User: How does this minibinder sit on its target, a DUF3823 domain-containing protein from Bacteroidota?

Target: MKKKWIALIGMALIFMTSCVKETIYVEDTLITDADVFYEYTADNFGTIIEGDIFNDGETYINAVQLEVRLYDRRGILIDNEYLWVDTYFNPGGQVSFYFDLPYSNVYDVDIRINRYD

Starting binder: NEASNEKLKRKLLSVLRRIGGRRGMGENPERIINFAIFFVRRLKKKGGKSKKSKEKKLEKFKKYLKRALGLDDDEAEELVEIVYEEVEKDQ

The two are predicted to dock like this:
């Protein structure tokens, strides 16, 4: 006359379904280097970089860490910088960034998304 | 390179005005055109990237232009094509 076992199994199945849904949605959140649009100007005193990051994902982004690689005219890496854009933005939104870096003799700048929160 | 960049920028701003009219010039069209020029220049550099990878980047940039300039799909695609052509000619 104990049907409590059946009720416990039903509750477990409900919880499992919820967990699966949450996992699926988390996997659709990624933005990539193709979502970063920028220009730069370099002279003997420094390099100014400005651009936008577009959130083409499905979740909020709290911050983005950019890897900025700077190259000389021969294509040799001068240095790289890991810079945060600490601006909360929603799916379909965008944020702007501006960096003033003390590197001279820069001919090319490559920006990648290193990580985001 | 500076004189070439300014000439290219002015030409592309004129193109944008023709494609999108006043709507396409709403906020800071010069900034967005500069991003387009730099984007296409980077796209043309060999980085071991496949044609499929370049096409994905172009689609992302088209989507960005629609948002930033208020263009529809056809307008944004036309702009991307013209920027690509003009940057190639300038090189």
């Amino acid at each position: 006359m104990k049907k409590k076992w059946i009720a416990l199994i039903g509750m477990a199945l409900i919880f499992m379904t919820s967990c699966v849904k949450e996992t699926i949605y988390v996997e659709d959140t990624l933005i990539t280097d193709a979502d970063v649009f920028y220009e730069y100007t370099a002279d003997n005193f420094g390099t100014i970089i400005e651009g936008d990051i577009f959130n083409d994902g499905e979740t909020y982004i709290n911050a983005v860490q950019l890897e900025v690689r700077l190259y000389d005219r021969r294509g040799i890496l001068i240095d790289n910088e890991y810079l945060w854009v600490d601006t909360y933005f929603n799916p379909g939104g965008q944020v702007s960034f501006y960096f003033d870096l003390p590197y001279s003799n820069v001919y090319d700048v490559d920006i990648r998304i290193n990580r985001y929160d | 390179n500076e004189a070439s960049n300014e000439k290219l920028k002015r030409k592309l701003l004129s193109v944008l005005r023709r494609i999108g009219g006043r709507r396409g010039m709403g906020e800071n069209p010069e900034r967005i055109i500069n991003f387009a020029i730099f984007f296409v220049r980077r796209l043309k550099k060999k980085g071991g990237k496949s044609k499929k990878s370049k096409e994905k980047k172009l689609e992302k940039f088209k989507k960005y232009l629609k948002r930033a300039l208020g263009l529809d799909d056809d307008e944004a695609e036309e702009l991307v094509e013209i920027v690509y052509e003009e940057v190639e000619k300038d090189q």

Expert: Binder helices 2 and 3 lie across the target's strands. Binder F35, F39, F61 and Y64 surround target F37, while binder R31, K45, K60 and K63 form salt bridges with nearby acidic residues. All structures and outcomes here are computed, not measured.

User: What does F39->Y do in binder helix 2?

Expert: It is predicted to strengthen binding, and this mutant becomes the template, the base for further edits. The ring still rests on target F37, and the added hydroxyl can explain the gain through a new hydrogen bond to the backbone of target A34.

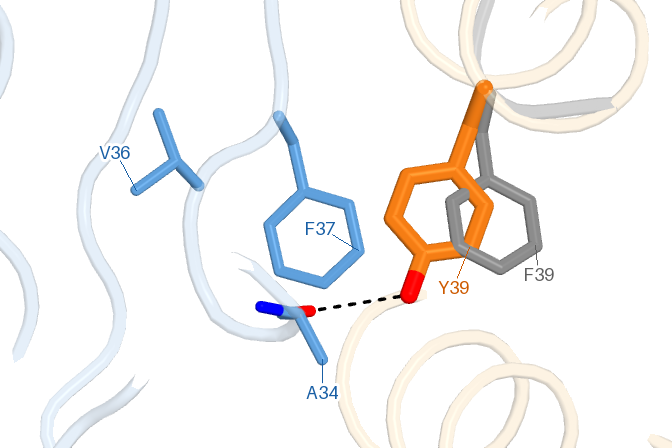
F39->Y near target A34 and F37, with the old side chain gray, the new one orange and target residues blue. These views use one predicted model apiece and draw its polar contacts as dashes; the text goes by what most predictions agree on, which may be fewer bonds.

User: What about Y39->Q with F61->Y?

Expert: The pair is a large predicted loss, with no reliable pose. Both original rings contact target F37, so disturbing that aromatic cluster is a plausible cause, though neither edit is isolated.

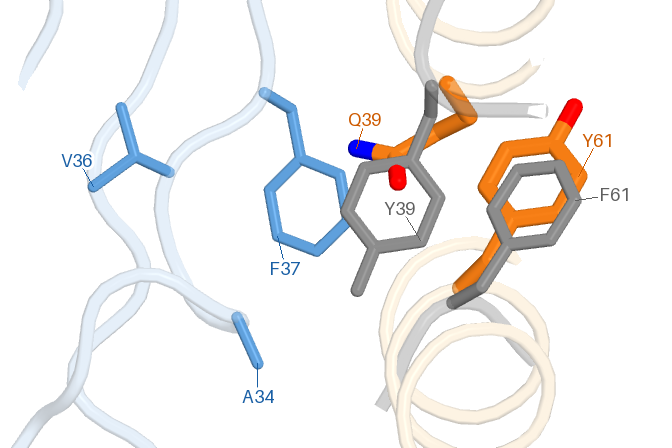
Y39->Q and F61->Y near target A34 and F37.

User: And E77->M, in helix 4?

Expert: It is predicted to weaken binding sharply. Binder E77 lies against target W5, outside the main site, and that contact does not explain why the mutant has no dependable placement.

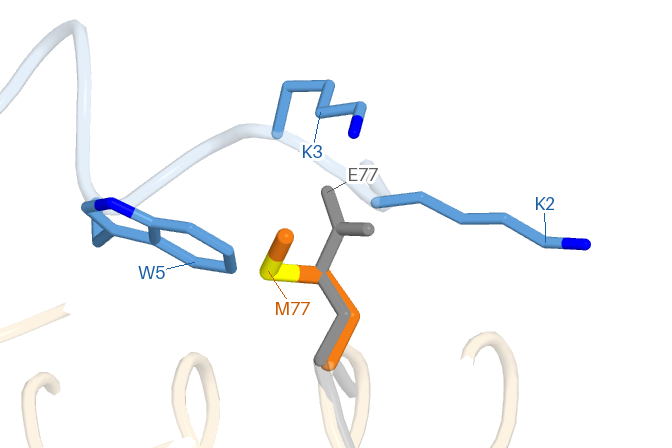
E77->M near target K2, K3 and W5.

User: How do K62->V and R67->S fare in helix 3?

Expert: Predicted binding is about the same, so the template stays. The pose shifts and valine drops a faint contact with target W5. Serine keeps arginine's contact with target F54 and its hydrogen bond to the target G92 backbone, suggesting that a long, positive side chain is dispensable here.

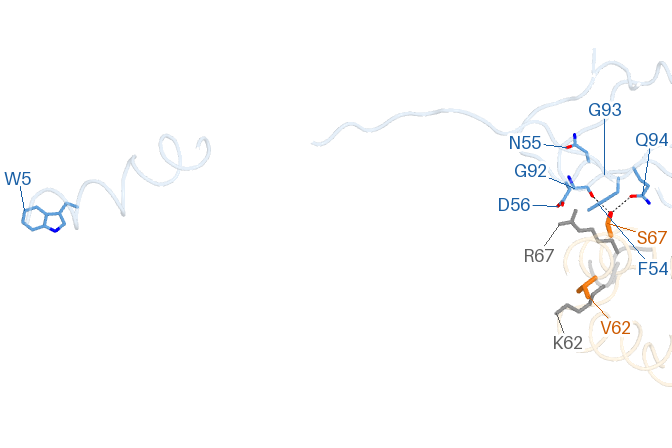
K62->V and R67->S with target W5, F54 and G92.

User: What about R67->E?

Expert: This is a far poorer predicted binder, and its pose is uncertain. Since serine is tolerated, the likely trouble is the added negative charge, which nearby target D56 could repel.

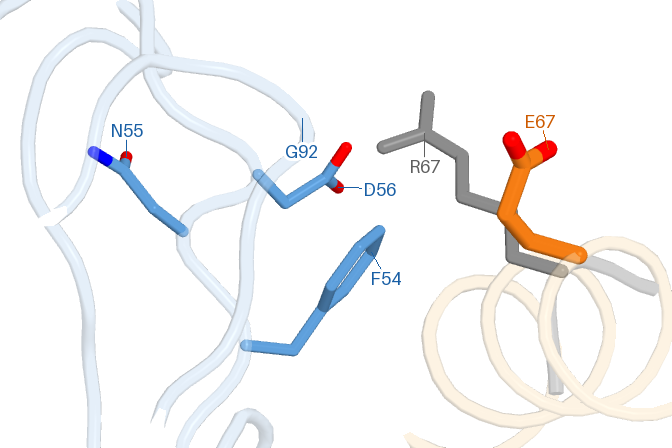
R67->E near target F54, D56 and G92.

User: And E59->L, in helix 3?

Expert: Predicted binding hardly changes, and the edit is not kept. The glutamate only grazes target W5, and leucine finds no lasting partner.

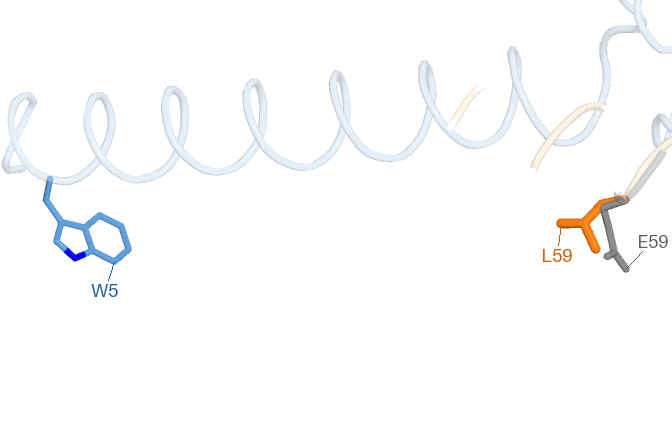
E59->L near target W5.

User: What happens with R42->Y and E77->Y?

Expert: Together they are predicted to impair binding severely, leaving no trustworthy pose. In helix 2, binder R42 hydrogen-bonds to target Y38, including its backbone. Losing that could matter, but so could the edit at position 77.

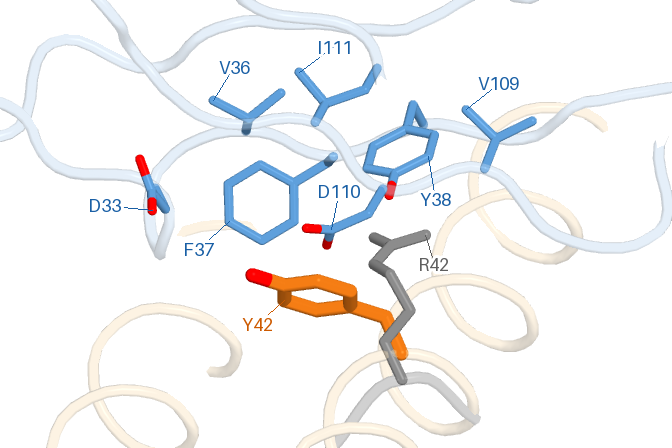
R42->Y near target Y38 and D110.

User: How about R31->M, in helix 2?

Expert: It brings a large predicted loss. Binder R31 forms a salt bridge with target D52 and hydrogen bonds with target S96 and the G51 backbone. Methionine's uncharged side chain cannot replace these, which probably explains the lack of a reliable pose.

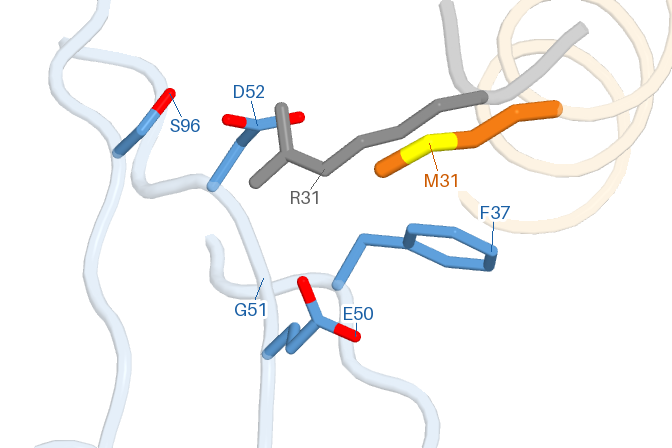
R31->M near target G51, D52 and S96.

User: And R31->P?

Expert: This too is predicted to weaken binding greatly. Proline makes no lasting target contact, and the binder shifts, parting its N34 from target E39 and its F35 from target E50 and G51. Proline may also distort the helix, but both substitutions point to the missing arginine.

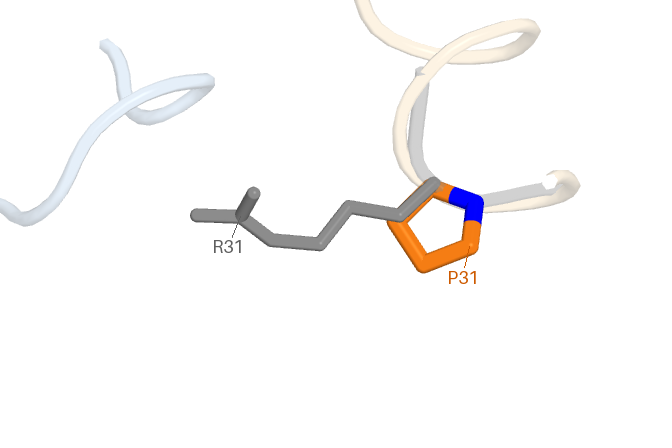
R31->P, with no target residue close enough to draw.

User: What does F35->A do, one turn along?

Expert: The mutant is a poorer predicted binder. The ring spans target F37, Y38, E39, E50 and G51, whereas alanine reaches only Y38. The pose shifts, and binder R31 trades its hydrogen bonds to target G51 and S96 for contact with E39 and E50, so the ring seems to help position its neighbor.

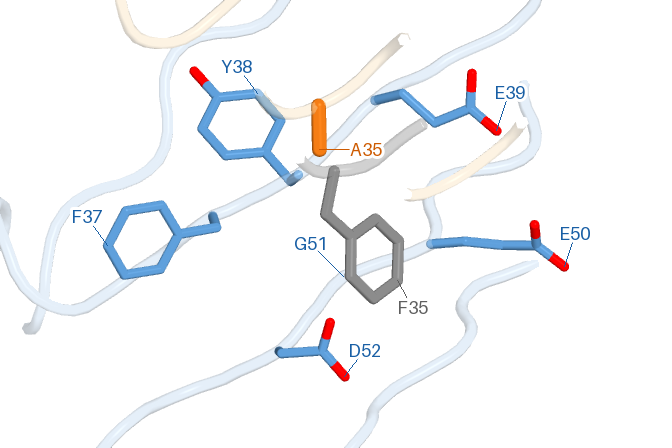
F35->A near target F37, Y38, E39 and E50.

User: What about K45->Y with E59->V?

Expert: The result is a large predicted loss, without a dependable pose. Tyrosine cannot keep the salt bridge from binder K45, in helix 2, to target D108. That is the likelier cause, since position 59 tolerates leucine, although valine suits helices less well.

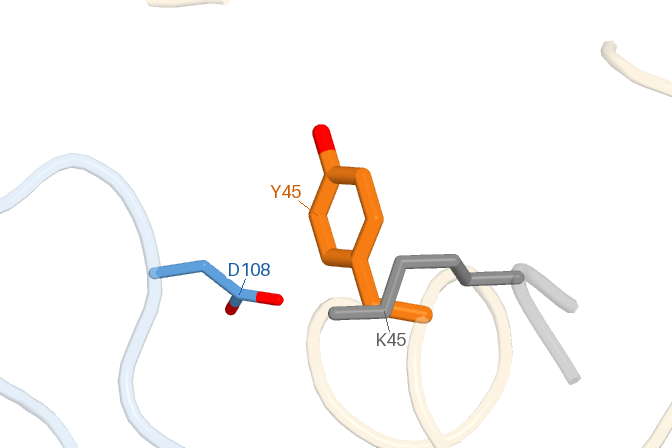
K45->Y near target D108.

User: And V83->G, in helix 4?

Expert: It is predicted to impair binding greatly, and the pose moves. Neither residue holds a target contact, so contacts offer no explanation. Glycine may destabilize the binder's own fold.

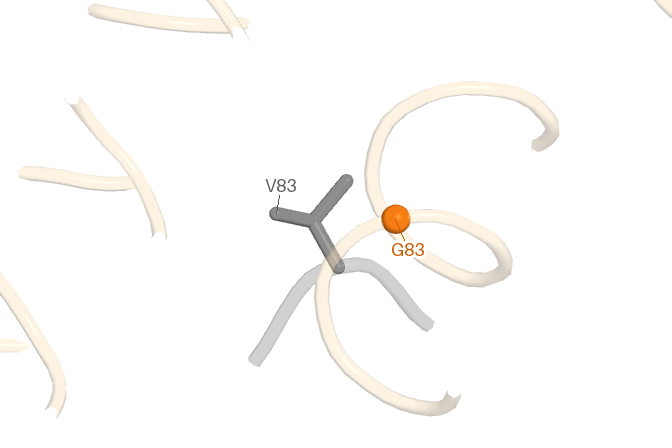
V83->G, with no target residue close enough to draw.

User: How do K51->P and E77->K fare?

Expert: Predicted binding stays level, and neither is kept. The pose shifts, binder position 51 in helix 3 remains without a stable partner, and position 77 lets go of target W5. That contact therefore looks dispensable.

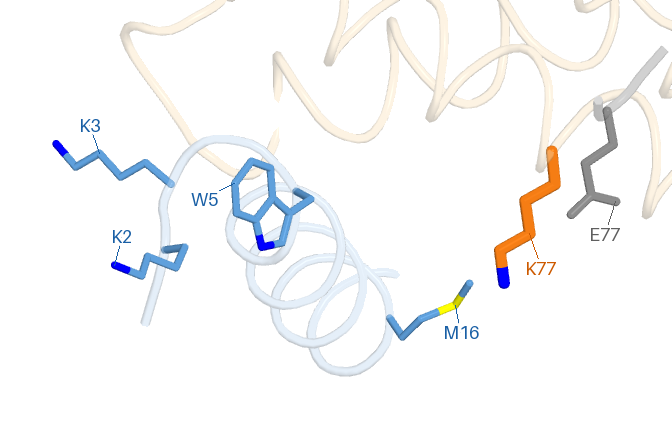
E77->K with target W5 and M16.

User: And K51->Y?

Expert: It makes little predicted difference, so the template stands. Neither lysine nor tyrosine engages the target consistently.

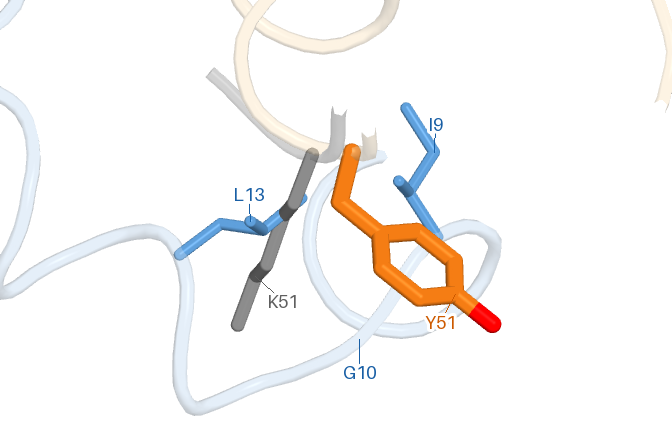
K51->Y with target I9, G10 and L13.

User: What about F38->W with K63->F?

Expert: This mutant is a much poorer predicted binder and cannot be placed with confidence. In the template, binder F38 lies against target E39 and Y40, and binder K63 pairs with target D56. Crowding by tryptophan, loss of the salt bridge, or both could be responsible.

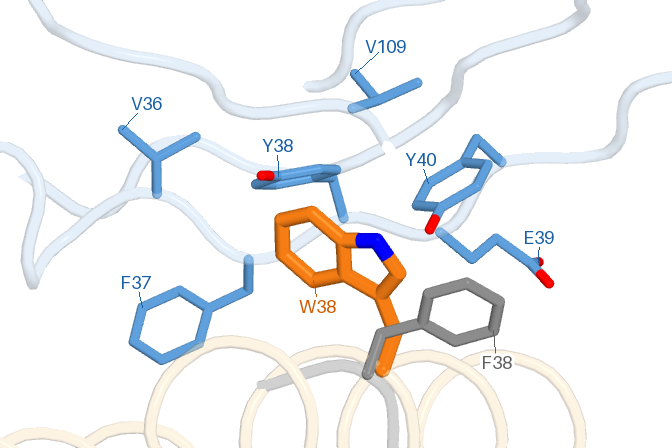
F38->W near target E39 and Y40.

User: And F38->N with R67->A?

Expert: They are predicted to improve binding, and both enter the template. The pose shifts, with asparagine only brushing target Y38 and E39. Alanine gives up the hydrogen bond to target G92 and lightly touches F54, G92 and Q94. These sparser contacts do not explain the gain, though smaller side chains may let the helices settle differently.

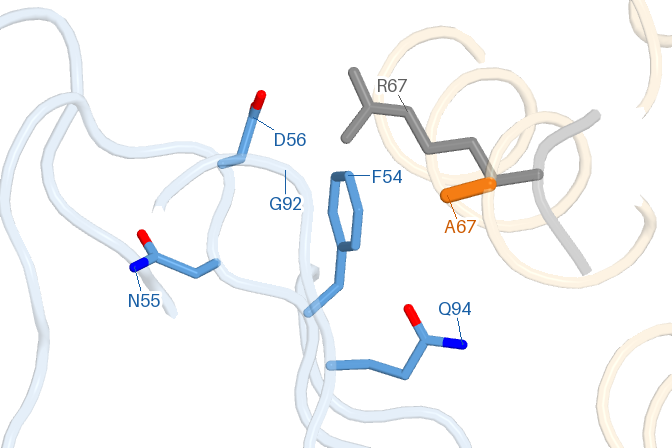
R67->A near target F54, G92 and Q94.

User: What do N34->R and F61->L do?

Expert: They give a predicted gain and are carried forward. In helix 2, asparagine only skims target E39, while arginine lies against it and forms a salt bridge. In helix 3, leucine preserves the hydrophobic contact with target F37. Elsewhere, binder K45 gains a salt bridge to target D108, and binder R42 loses a hydrogen bond to target Y38. The added charge pairing plausibly helps, but neither edit is tested alone.

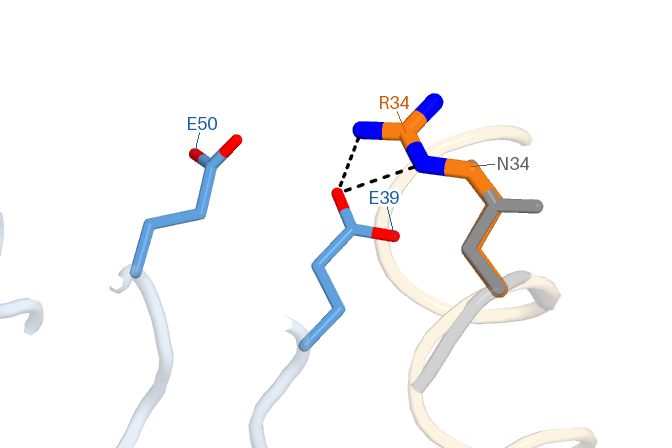
N34->R near target E39 and E50.

User: How about N1->S with K7->A?

Expert: Predicted binding is essentially unchanged, and the template stays. These positions, in the opening loop and helix 1, have no stable target contact before or after, though the bridge from binder K45 to target D108 disappears.

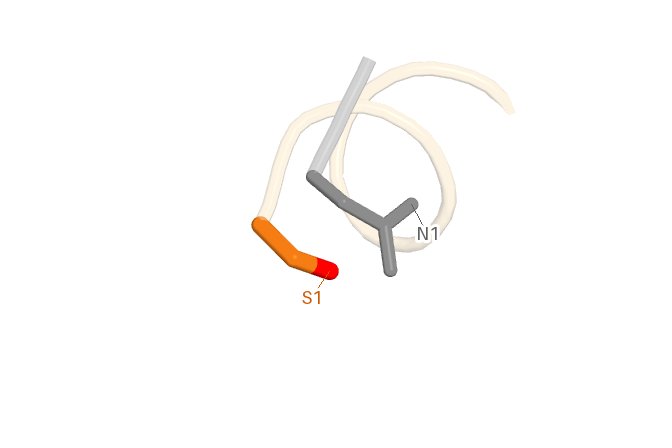
N1->S, with no target residue close enough to draw.

User: And G21->Q with A68->K?

Expert: The pair is predicted to weaken binding. Binder loop position 21 has no lasting partner either way. In helix 3, alanine grazes target Q94, while lysine presses against it and bridges to target D52. However, binder R31 loses its hydrogen bonds to target G51 and S96, and binder F35 loses contact with target D52. Lysine may be competing for a site that is already well served.

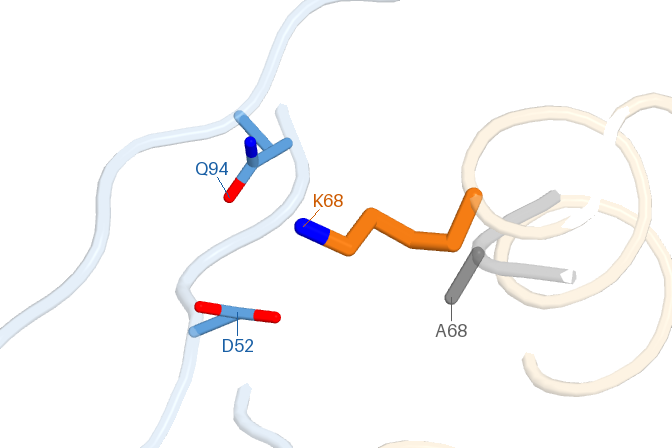
A68->K near target D52 and Q94.

User: Which design comes out best overall?

Expert: The template carrying N34->R, F38->N, F39->Y, F61->L and R67->A is a far better predicted binder than the start, with a confidently modelled interface.

Final binder: NEASNEKLKRKLLSVLRRIGGRRGMGENPERIIRFAINYVRRLKKKGGKSKKSKEKKLEKLKKYLKAALGLDDDEAEELVEIVYEEVEKDQ

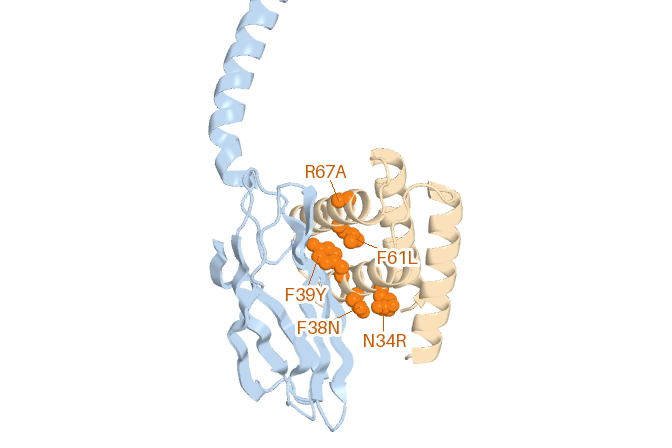
The final complex, with the target pale blue, the binder pale orange and side chains that differ from the start as orange spheres.

User: What does this target want from a binder?

Expert: The predictions favor a hydrophobic center around target F37, built from binder F35, Y39, L61 and Y64. Position 35 prefers its ring to alanine, position 61 accepts leucine, and the tyrosines add hydrogen bonds to target A34 and D52.

Around that center, they favor positive side chains facing acidic ones. Binder R31 pairs with target D52, binder R34 with target E39, binder K45 and K46 with target D108 and D110, and binder K60 and K63 with the target's D35 and D56 patch. Binder R42 adds a hydrogen bond to the target Y38 backbone. Smaller residues at binder positions 38 and 67 are favored when introduced together.

The predictions argue against replacing binder R31, shrinking F35, or putting glutamate at 67, methionine at 77 or glycine at 83. They also suggest avoiding a new salt bridge if it displaces the contacts around binder R31.